# Changes to an antibody Fv modelled against Rof

The target was the transcriptional antiterminator Rof from Pseudomonadota.

Target sequence: MINHRNESDYQPISCASYDQYEIAIMHRSRMHLVWDDGNVIYDQVVTPLNLRTADGQEFLVLRLDTGETREVRLDHIRRVATL

Starting Fv, with heavy (HC) and light (LC) chains each numbered sequentially: VH: EVQLVQSGAEVKKPGASVKVSCKASGYTFIMDPMYWVRQAPGQGLEWIGEINTDTGRTNFNEKFKSRATLTVDTSTSTAYLELSSLRSEDTAVYYCARDIPLDYWGQGTLVTVSS VL: DIQMTQSPSSLSASVGDRVTITCKASQNINILLAWFQQKPGKAPKGLIYSASSLHSGVPSRFSGSGSGTDFTLTISSLQPEDFATYYCQQYRSIARTFGQGTKVEIK

Backbone model:
């Protein structure tokens, strides 16, 4: 048997934190979001659109103030404050 | 009202390990990452690493990556830095701090490494 | 790593003086820069984040400006409690780095 290390480096967030994103999406609440892409830190006001799961990882789908849609892995979110 | 209270000063011999604690109060511990900084006597500030207090995810300054361990205990709202294989140049004040922009610092923990 | 260079390394000033400290990043950090004040024997204290946003309780005589690579901390009228060492820190990269510090002394 070949051991496929499909183990993602994804580290799940708490249920409480996940629920907070669901509430923000429901209300279309703008938020001040700090996140990283594994190297660079971003600090912007965004609009949360949805939550998505793929390949064992969870993502926040959001809209930037530029109108661009972006996906952010939940374990890379560093801070959030609803505006 | 936010407080970060660190453990007391330590005196260690070269080759030993030290574990510094940082107890948080006045905010929701898992909502903000914690980072660690040190300052050798008469020197500037040096970032050691960070921990996401919700997920346990860590990132380190490459200089410390092989010797530093960051952990949290969410039941006590306490973060820990462990530094192993101590050398005399590890003599410093070690600080915990909440990440920017909610920047609050602990009072610092002096670790002295001497023969 | 992103290198942060502060100028000057030290300065002497009198109460009431306008003090300017600069910080230069080795690459574009947008506005992800913080300023800290540290007095001898004390932990650093955050003054400014996002290049120009004052932390709560910080006197309005402190101001920050800049974006990209060049940043400035200004103290408009120096007070006795402002004699300290000041550090900039970039937080654009996960690997955070500080400037070497600027010591502000009584003339």
């Amino acid at each position: 048997m070949i051991n496929h290390r499909n183990e993602s480096d994804y580290q799940p967030i708490s249920c409480a934190s996940y629920d907070q994103y669901e509430i923000a999406i429901m209300h279309r609440s703008r938020m001040h979001l700090v996140w990283d892409d594994g190297n660079v830190i971003y600090d912007q006001v965004v609009t949360p659109l949805n939550l998505r799961t793929a390949d064992g990882q969870e993502f926040l789908v959001l809209r930037l103030d530029t109108g661009e849609t972006r996906e952010v892995r939940l374990d890379h979110i560093r801070r959030v404050a609803t505006l | 009202e936010v407080q970060l209270v660190q453990s007391g000063a330590e005196v260690k011999k070269p080759g030993a390990s030290v574990k510094v604690s940082c107890k948080a109060s006045g905010y929701t511990f898992i909502m903000d990452p914690m980072y660690w900084v040190r300052q050798a006597p008469g020197q500037g500030l040096e970032w050691i690493g960070e921990i996401n207090t919700d997920t346990g995810r860590t990132n380190f300054n490459e200089k410390f990556k092989s010797r530093a361990t960051l952990t949290v205990d969410t039941s006590t709202s306490t973060a820990y830095l462990e530094l192993s294989s101590l050398r005399s140049e590890d003599t410093a004040v070690y600080y915990c701090a909440r990440d920017i922009p909610l920047d609050y610092w602990g009072q610092g923990t002096l670790v002295t490494v001497s023969s | 790593d992103i290198q942060m260079t502060q100028s000057p390394s030290s300065l002497s000033a009198s109460v009431g003086d306008r003090v300017t400290i600069t910080c230069k990043a080795s690459q574009n950090i947008n506005i992800l820069l913080a300023w800290f004040q540290q007095k001898p024997g004390k932990a650093p204290k955050g003054l400014i984040y996002s290049a120009s946003s004052l932390h709560s309780g910080v006197p309005s005589r402190f101001s920050g400006s800049g974006s990209g690579t060049d940043f400035t901390l200004t103290i408009s009228s120096l007070q006795p409690e402002d004699f300290a060492t000041y550090y900039c820190q970039q937080y654009r990269s996960i690997a955070r780095t500080f400037g070497q510090g600027t010591k502000v002394e009584i003339k």

All structures and binding outcomes here came from models, and none was measured.

## The heavy-chain loops and neighboring light-chain sites

Carrying HC D32Y and HC T55S, the binder was predicted to attach more firmly. In CDR-H1, HC Asp32 had formed a salt bridge with Rof Arg79, whereas tyrosine packed against that arginine. In CDR-H2, serine kept the threonine's contacts with Rof Gln11, Ile13 and Asp75. Tyrosine offered a plausible explanation, since an aromatic face suits arginine's flat guanidinium group, but this mutant could not separate the changes. It became the template for the next mutant.

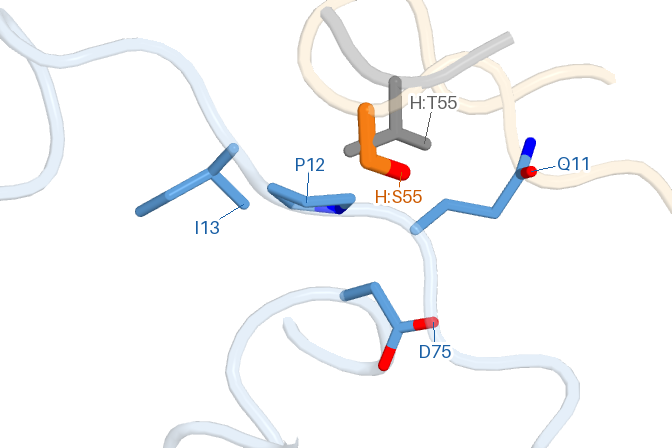
HC T55S beside Rof Gln11, Pro12, Ile13 and Asp75, with the old side chain gray, the new one orange and target residues blue, as in the other close-ups. Each close-up shows one of several predicted models, with close polar atoms joined by dashes; a bond that most other predictions lack is treated as absent in the text.

Applied to the template, HC E50T with LC L32A strongly disfavored predicted binding. HC Glu50 in CDR-H2 had formed a salt bridge with Rof Arg78, while LC Leu32 in CDR-L1 had only grazed Rof Ile41. The mutant could not be placed reliably on the target. Loss of the acid was the likelier cause, though it was never tested alone. Neither change was kept.

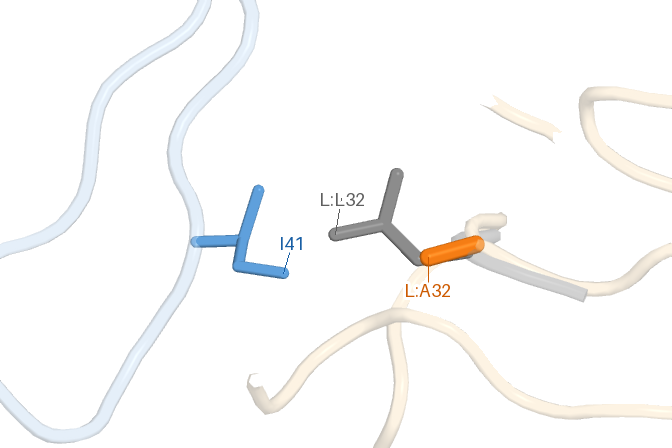
LC L32A near Rof Ile41, with the mutant superimposed on the template's pose.

The HC I100F mutant looked like a better binder than the template in the model. At this CDR-H3 site, isoleucine had hardly reached Rof Arg79. Phenylalanine packed against Rof Val34, Ile41, Arg78 and Arg79, and its backbone hydrogen-bonded to Arg79. The larger ring probably covered nonpolar surface on these strands that isoleucine had left open. The change joined the template.

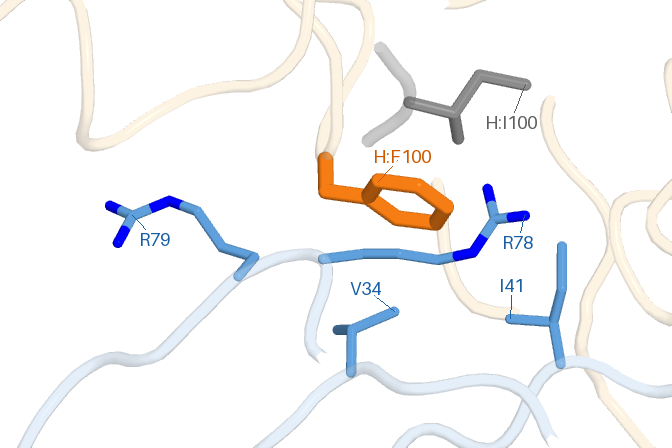
HC I100F with Rof Val34, Ile41, Arg78 and Arg79.

The short version for LC Y91D was that much worse binding was likely. Tyrosine and aspartate at this CDR-L3 position both merely brushed Rof Ile41, so the contacts did not explain the drop. The ring may have supported the surrounding loops. LC Tyr91 stayed.

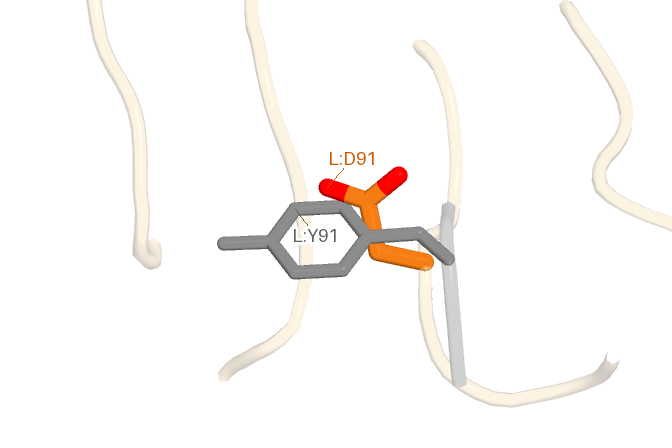
LC Y91D, with no target residue near enough to be drawn.

HC N52Y made predicted binding weaker. The CDR-H2 asparagine had hydrogen-bonded to the backbone of Rof Ile77. Tyrosine instead hydrogen-bonded to Rof Asp36 and Arg78 and packed on His76, Ile77 and Arg78. Despite these gains and some by its neighbors, HC Arg57 lost its hydrogen bond to the Rof Asp75 backbone, and the HC Phe100 backbone lost its bond to Rof Arg79. The ring may have shifted the fit, and it was not adopted.

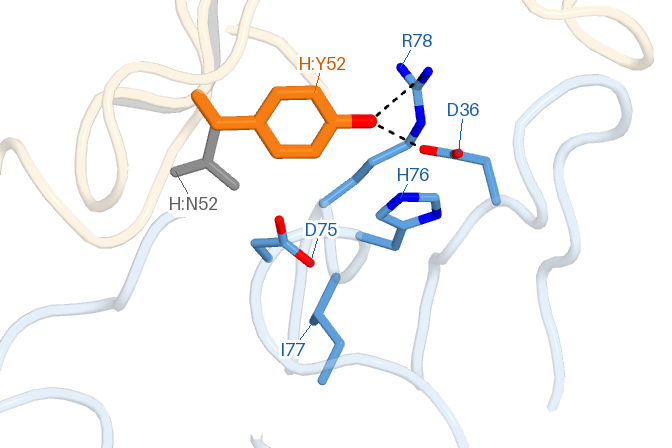
HC N52Y among Rof Asp36, Asp75, His76, Ile77 and Arg78.

## CDR-L3 and the Rof loop around Asn39

With LC I94L and LC R96W, the binder was expected to attach far less firmly. LC Ile94 had packed on Rof Asp36, Gly38 and Asn39, but leucine retained only the backbone-to-backbone hydrogen bond with Asn39. Tryptophan packed on Rof Ile41, as LC Arg96 had, and removed a positive charge close to Rof Arg78. Any benefit was apparently outweighed, as HC Tyr32 lost a hydrogen bond to Rof Arg79 and HC Phe100 moved from Rof Ile41 and Arg78 toward Asp43. Both changes were dropped.

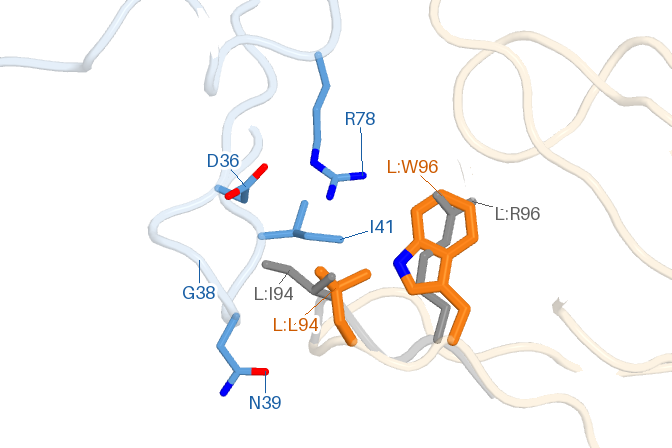
LC I94L and LC R96W with Rof Asp36, Gly38, Asn39, Ile41 and Arg78.

## The surfaces around Rof Ser14 and Arg79

On the template, HC D54R heavily disfavored modelled binding. HC Asp54 in CDR-H2 had packed on Rof Ile13 and hydrogen-bonded to the Ser14 backbone and the side chains of Ser14 and Ser17. Arginine only skimmed this area, and other heavy-chain contacts loosened. A short carboxylate can accept hydrogen bonds from backbone amides and serine hydroxyls, a role that a long, positive donor presumably could not fill. The aspartate remained.

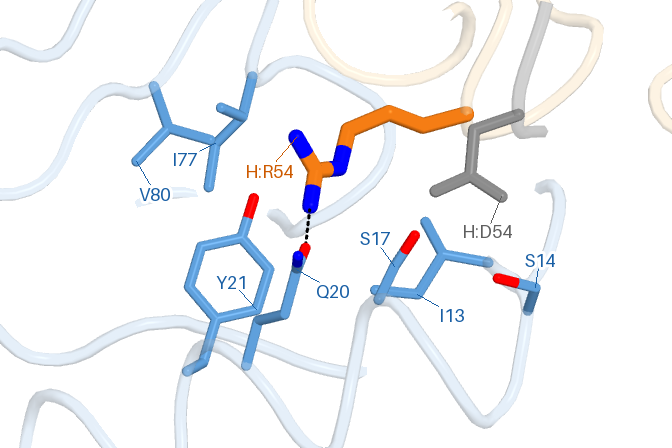
HC D54R near Rof Ile13, Ser14, Ser17, Gln20, Tyr21, Ile77 and Val80.

The mutant with HC P33V and HC D54N looked like a worse binder in the predictions. Valine in CDR-H1 packed on Rof Arg78, as proline had. Asparagine preserved most of the aspartate's contacts but lost the hydrogen bond to the Rof Ser14 side chain. HC Phe100 also lost its packing on Rof Ile41 and Arg78 and its backbone bond to Arg79. Either the neutral amide or an altered CDR-H1 could have been responsible, and the template was unchanged.

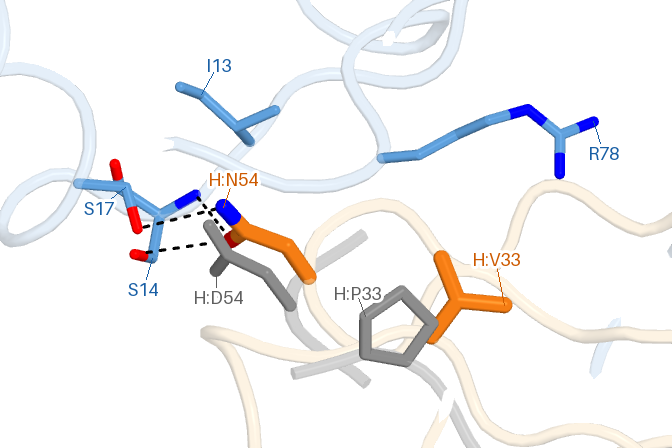
HC D54N and HC P33V with Rof Ile13, Ser14, Ser17 and Arg78.

For HC Y32F, the predicted verdict was little or no change in binding. Tyrosine had both packed on and hydrogen-bonded to Rof Arg79, and phenylalanine kept just the packing. This suggested that the hydroxyl contributed little. With no clear gain, tyrosine was retained.

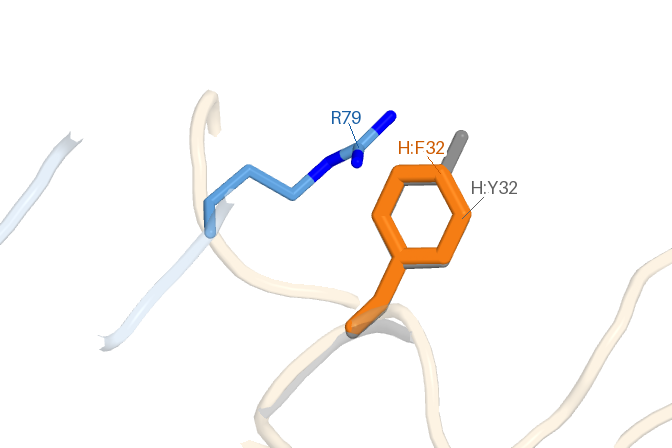
HC Y32F next to Rof Arg79.

Together, HC D54I and HC F100W made computed binding much weaker. No dependable pose emerged, so the new contacts were unknown. Isoleucine could not supply the aspartate's hydrogen bonds to Rof Ser14 and Ser17, and tryptophan may have been too large for the site by Rof Val34 and Ile41. Their effects could not be separated, and neither was carried forward.

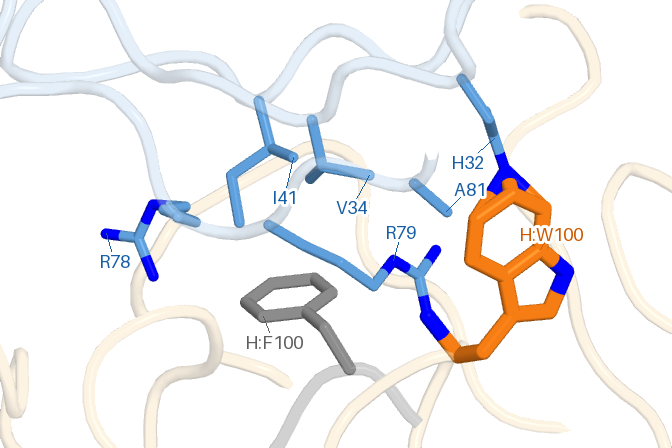
HC F100W with Rof His32, Val34, Ile41, Arg78, Arg79 and Ala81.

Carrying HC F100L and LC R96W, the binder was predicted to hold Rof much less firmly. Leucine kept the packing on Rof Val34 and the backbone bond to Arg79, but no longer packed on Ile41, Arg78 or Arg79. Tryptophan scarcely met Rof Ile41, where LC Arg96 had packed. Both mutants containing LC R96W had now fared badly, although each had a second change that also removed packing. The pair was discarded.

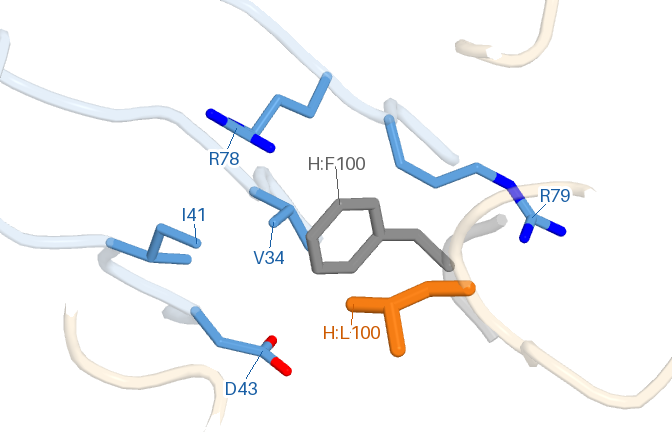
HC F100L with Rof Val34, Ile41, Asp43, Arg78 and Arg79.

Applied to the template, HC I30A was roughly neutral for predicted binding. The CDR-H1 isoleucine had lain at the fringe of Rof Ser14 and Ser17, and alanine made no persistent target contact. The position seemed peripheral, and the template kept isoleucine.

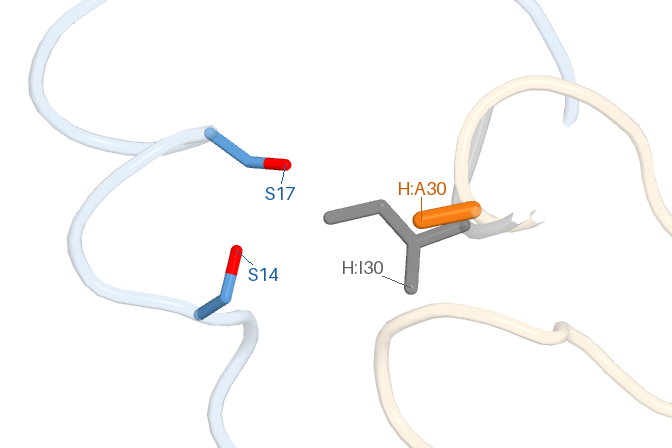
HC I30A near Rof Ser14 and Ser17.

The mutant combining HC D54Y and LC S50N looked like a far worse binder in the model. It had no trustworthy pose. LC Ser50 in CDR-L2 had made only glancing contact with Rof Asp43, so suspicion fell mainly on the bulky ring replacing HC Asp54 at Rof Ser14 and Ser17. Neither change was taken up.

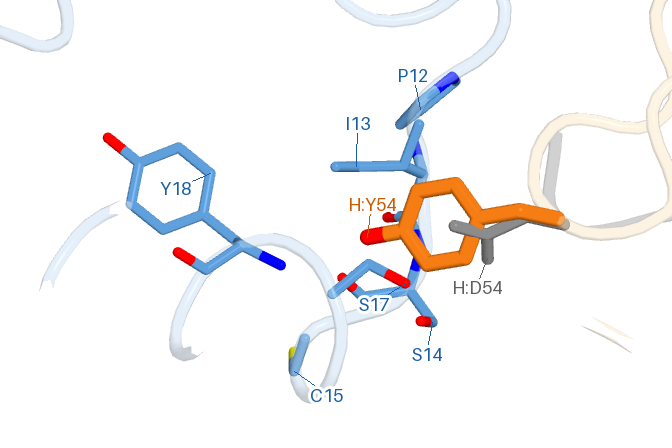
HC D54Y by Rof Pro12, Ile13, Ser14, Cys15, Ser17 and Tyr18, with the mutant overlaid on the template's pose.

For HC Y32D, a return to the starting residue, the forecast was much worse binding. Aspartate hardly touched Rof Arg79 and did not recover its original salt bridge. HC Phe100 also lost its packing on Rof Val34, Ile41 and Arg78. Taken with HC Y32F, this implied that the ring mattered more than a complementary charge, perhaps partly by steadying CDR-H3. Tyrosine stayed.

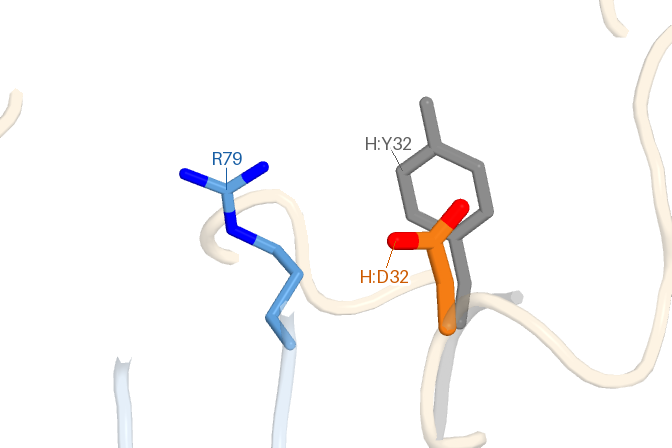
HC Y32D beside Rof Arg79.

## Around Rof Asp75 and Asn39

HC D54Y with HC R57N made expected binding far weaker. HC Arg57 in CDR-H2 had formed a salt bridge with Rof Asp36, hydrogen-bonded to the Asp75 backbone and packed on Asp75 and His76. The mutant could not be positioned with confidence. Shortening and neutralizing the arginine probably compounded the loss of the HC Asp54 hydrogen bonds, but its own cost was unresolved. The template stood.

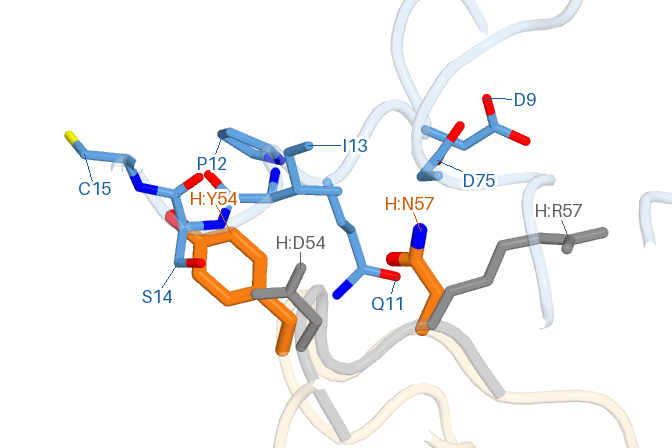
HC D54Y and HC R57N near Rof Asp9, Gln11, Pro12, Ile13, Ser14, Cys15 and Asp75, with the mutant placed in the template's pose.

Bearing HC P33W and LC S93V, the binder was predicted to attach more firmly. Proline had packed only on Rof Arg78, whereas tryptophan covered His76, Ile77 and Arg78 and hydrogen-bonded to the Ile77 backbone. Valine in CDR-L3 packed on Rof Asn39, which serine had merely grazed. HC Asn52 moved its hydrogen bond from the Rof Ile77 backbone to that of Asp75, and HC Arg57 traded its salt bridge with Rof Asp36 for one with Asp75. The indole's broad face and NH donor plausibly suited this stretch, but neither change was tested alone. Both entered the template.

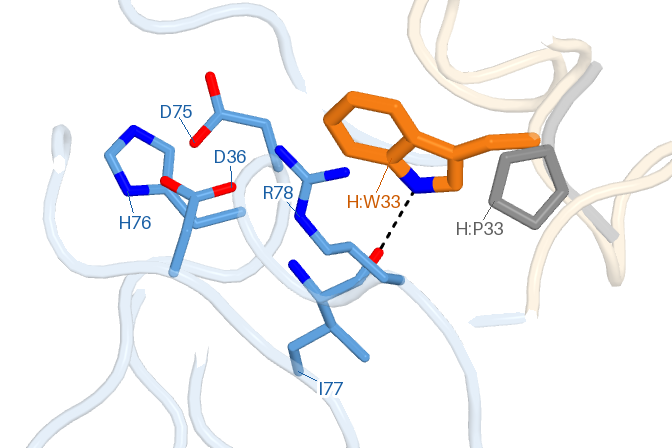
HC P33W with Rof Asp36, Asp75, His76, Ile77 and Arg78.

Added to that template, HC I30L and LC I94F strongly disfavored computed binding. HC Leu30 remained marginal, just brushing Rof Ser14. LC Phe94 kept the isoleucine's contacts and also reached Rof Ile41 and Arg78, while LC Val93 lost its packing on Rof Asn39. These contacts hardly accounted for so large a drop. Since HC position 30 had tolerated alanine, a poor fit of the ring in CDR-L3 seemed the likelier cause. Neither change was kept.

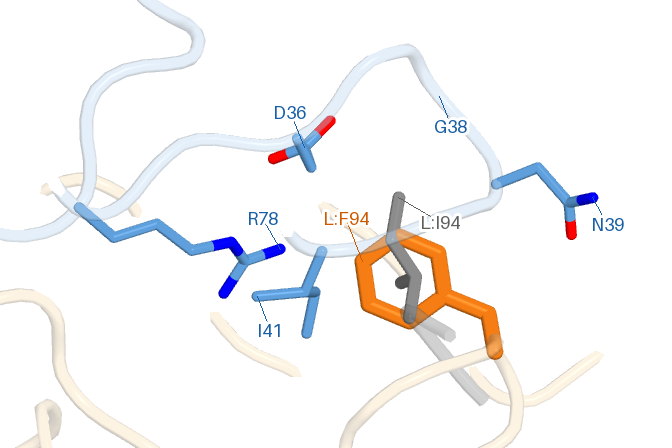
LC I94F with Rof Asp36, Gly38, Asn39, Ile41 and Arg78.

The mutant with HC G56Y and HC R57A looked like a worse binder in the model. The CDR-H2 glycine had lightly touched Rof Gln11, and tyrosine found no lasting contact. Alanine gave up the arginine's salt bridges with Rof Asp9 and Asp75 and its hydrogen bond to His76, while HC Trp33 stopped packing on Rof Ile77. The lost charge pairing was a reasonable explanation, though replacing glycine may also have strained the loop. Both changes were left out.

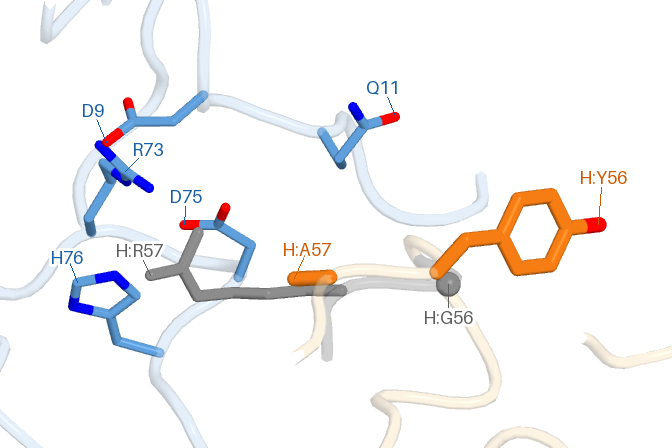
HC R57A and HC G56Y near Rof Asp9, Gln11, Arg73, Asp75 and His76.

## What Rof wants from a binder

The best design carried HC D32Y, P33W, T55S and I100F, together with LC S93V. It was predicted to bind far better than the starting Fv, with a confidently modelled interface.

Final sequence: VH: EVQLVQSGAEVKKPGASVKVSCKASGYTFIMYWMYWVRQAPGQGLEWIGEINTDSGRTNFNEKFKSRATLTVDTSTSTAYLELSSLRSEDTAVYYCARDFPLDYWGQGTLVTVSS VL: DIQMTQSPSSLSASVGDRVTITCKASQNINILLAWFQQKPGKAPKGLIYSASSLHSGVPSRFSGSGSGTDFTLTISSLQPEDFATYYCQQYRVIARTFGQGTKVEIK

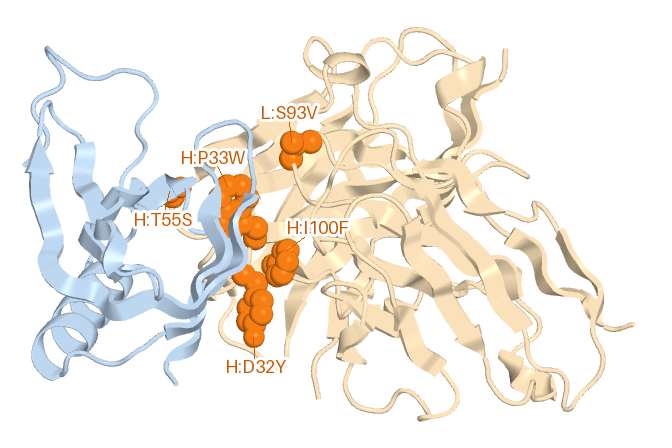
The whole final complex, with Rof pale blue, the binder pale orange and side chains that differ from the start as orange spheres.

The predictions favored aromatic packing along the Rof segment from His76 to Arg79 and the neighboring strands. That meant tyrosine or phenylalanine at HC 32 against Rof Arg79, tryptophan at HC 33 (adopted together with LC Val93) and phenylalanine at HC 100, whose packing had narrowed to Rof Val34 in the final model.

Around these rings, the favored design kept specific polar partners. HC Glu50 and Asp99 paired with Rof Arg78, the short acid HC Asp54 met Rof Ser14 and Ser17, and the compact HC Asn52 bonded to the Rof backbone. The long, basic HC Arg57 reached Rof Asp9 and Asp75. In CDR-L3, branched LC Val93 and Ile94 lay against the Rof Asn39 loop, and LC Arg96 packed on Rof Ile41 despite the like charge of Rof Arg78 nearby.

The predictions argued against aspartate at HC 32 or LC 91, tyrosine at HC 52 and arginine at HC 54. Less directly, paired changes cautioned against other replacements at HC 54 and against altering HC Glu50, Arg57 or Phe100, or LC Ile94 or Arg96. Added bulk was favored only at particular sites, and reaching more of Rof did not by itself improve predicted binding.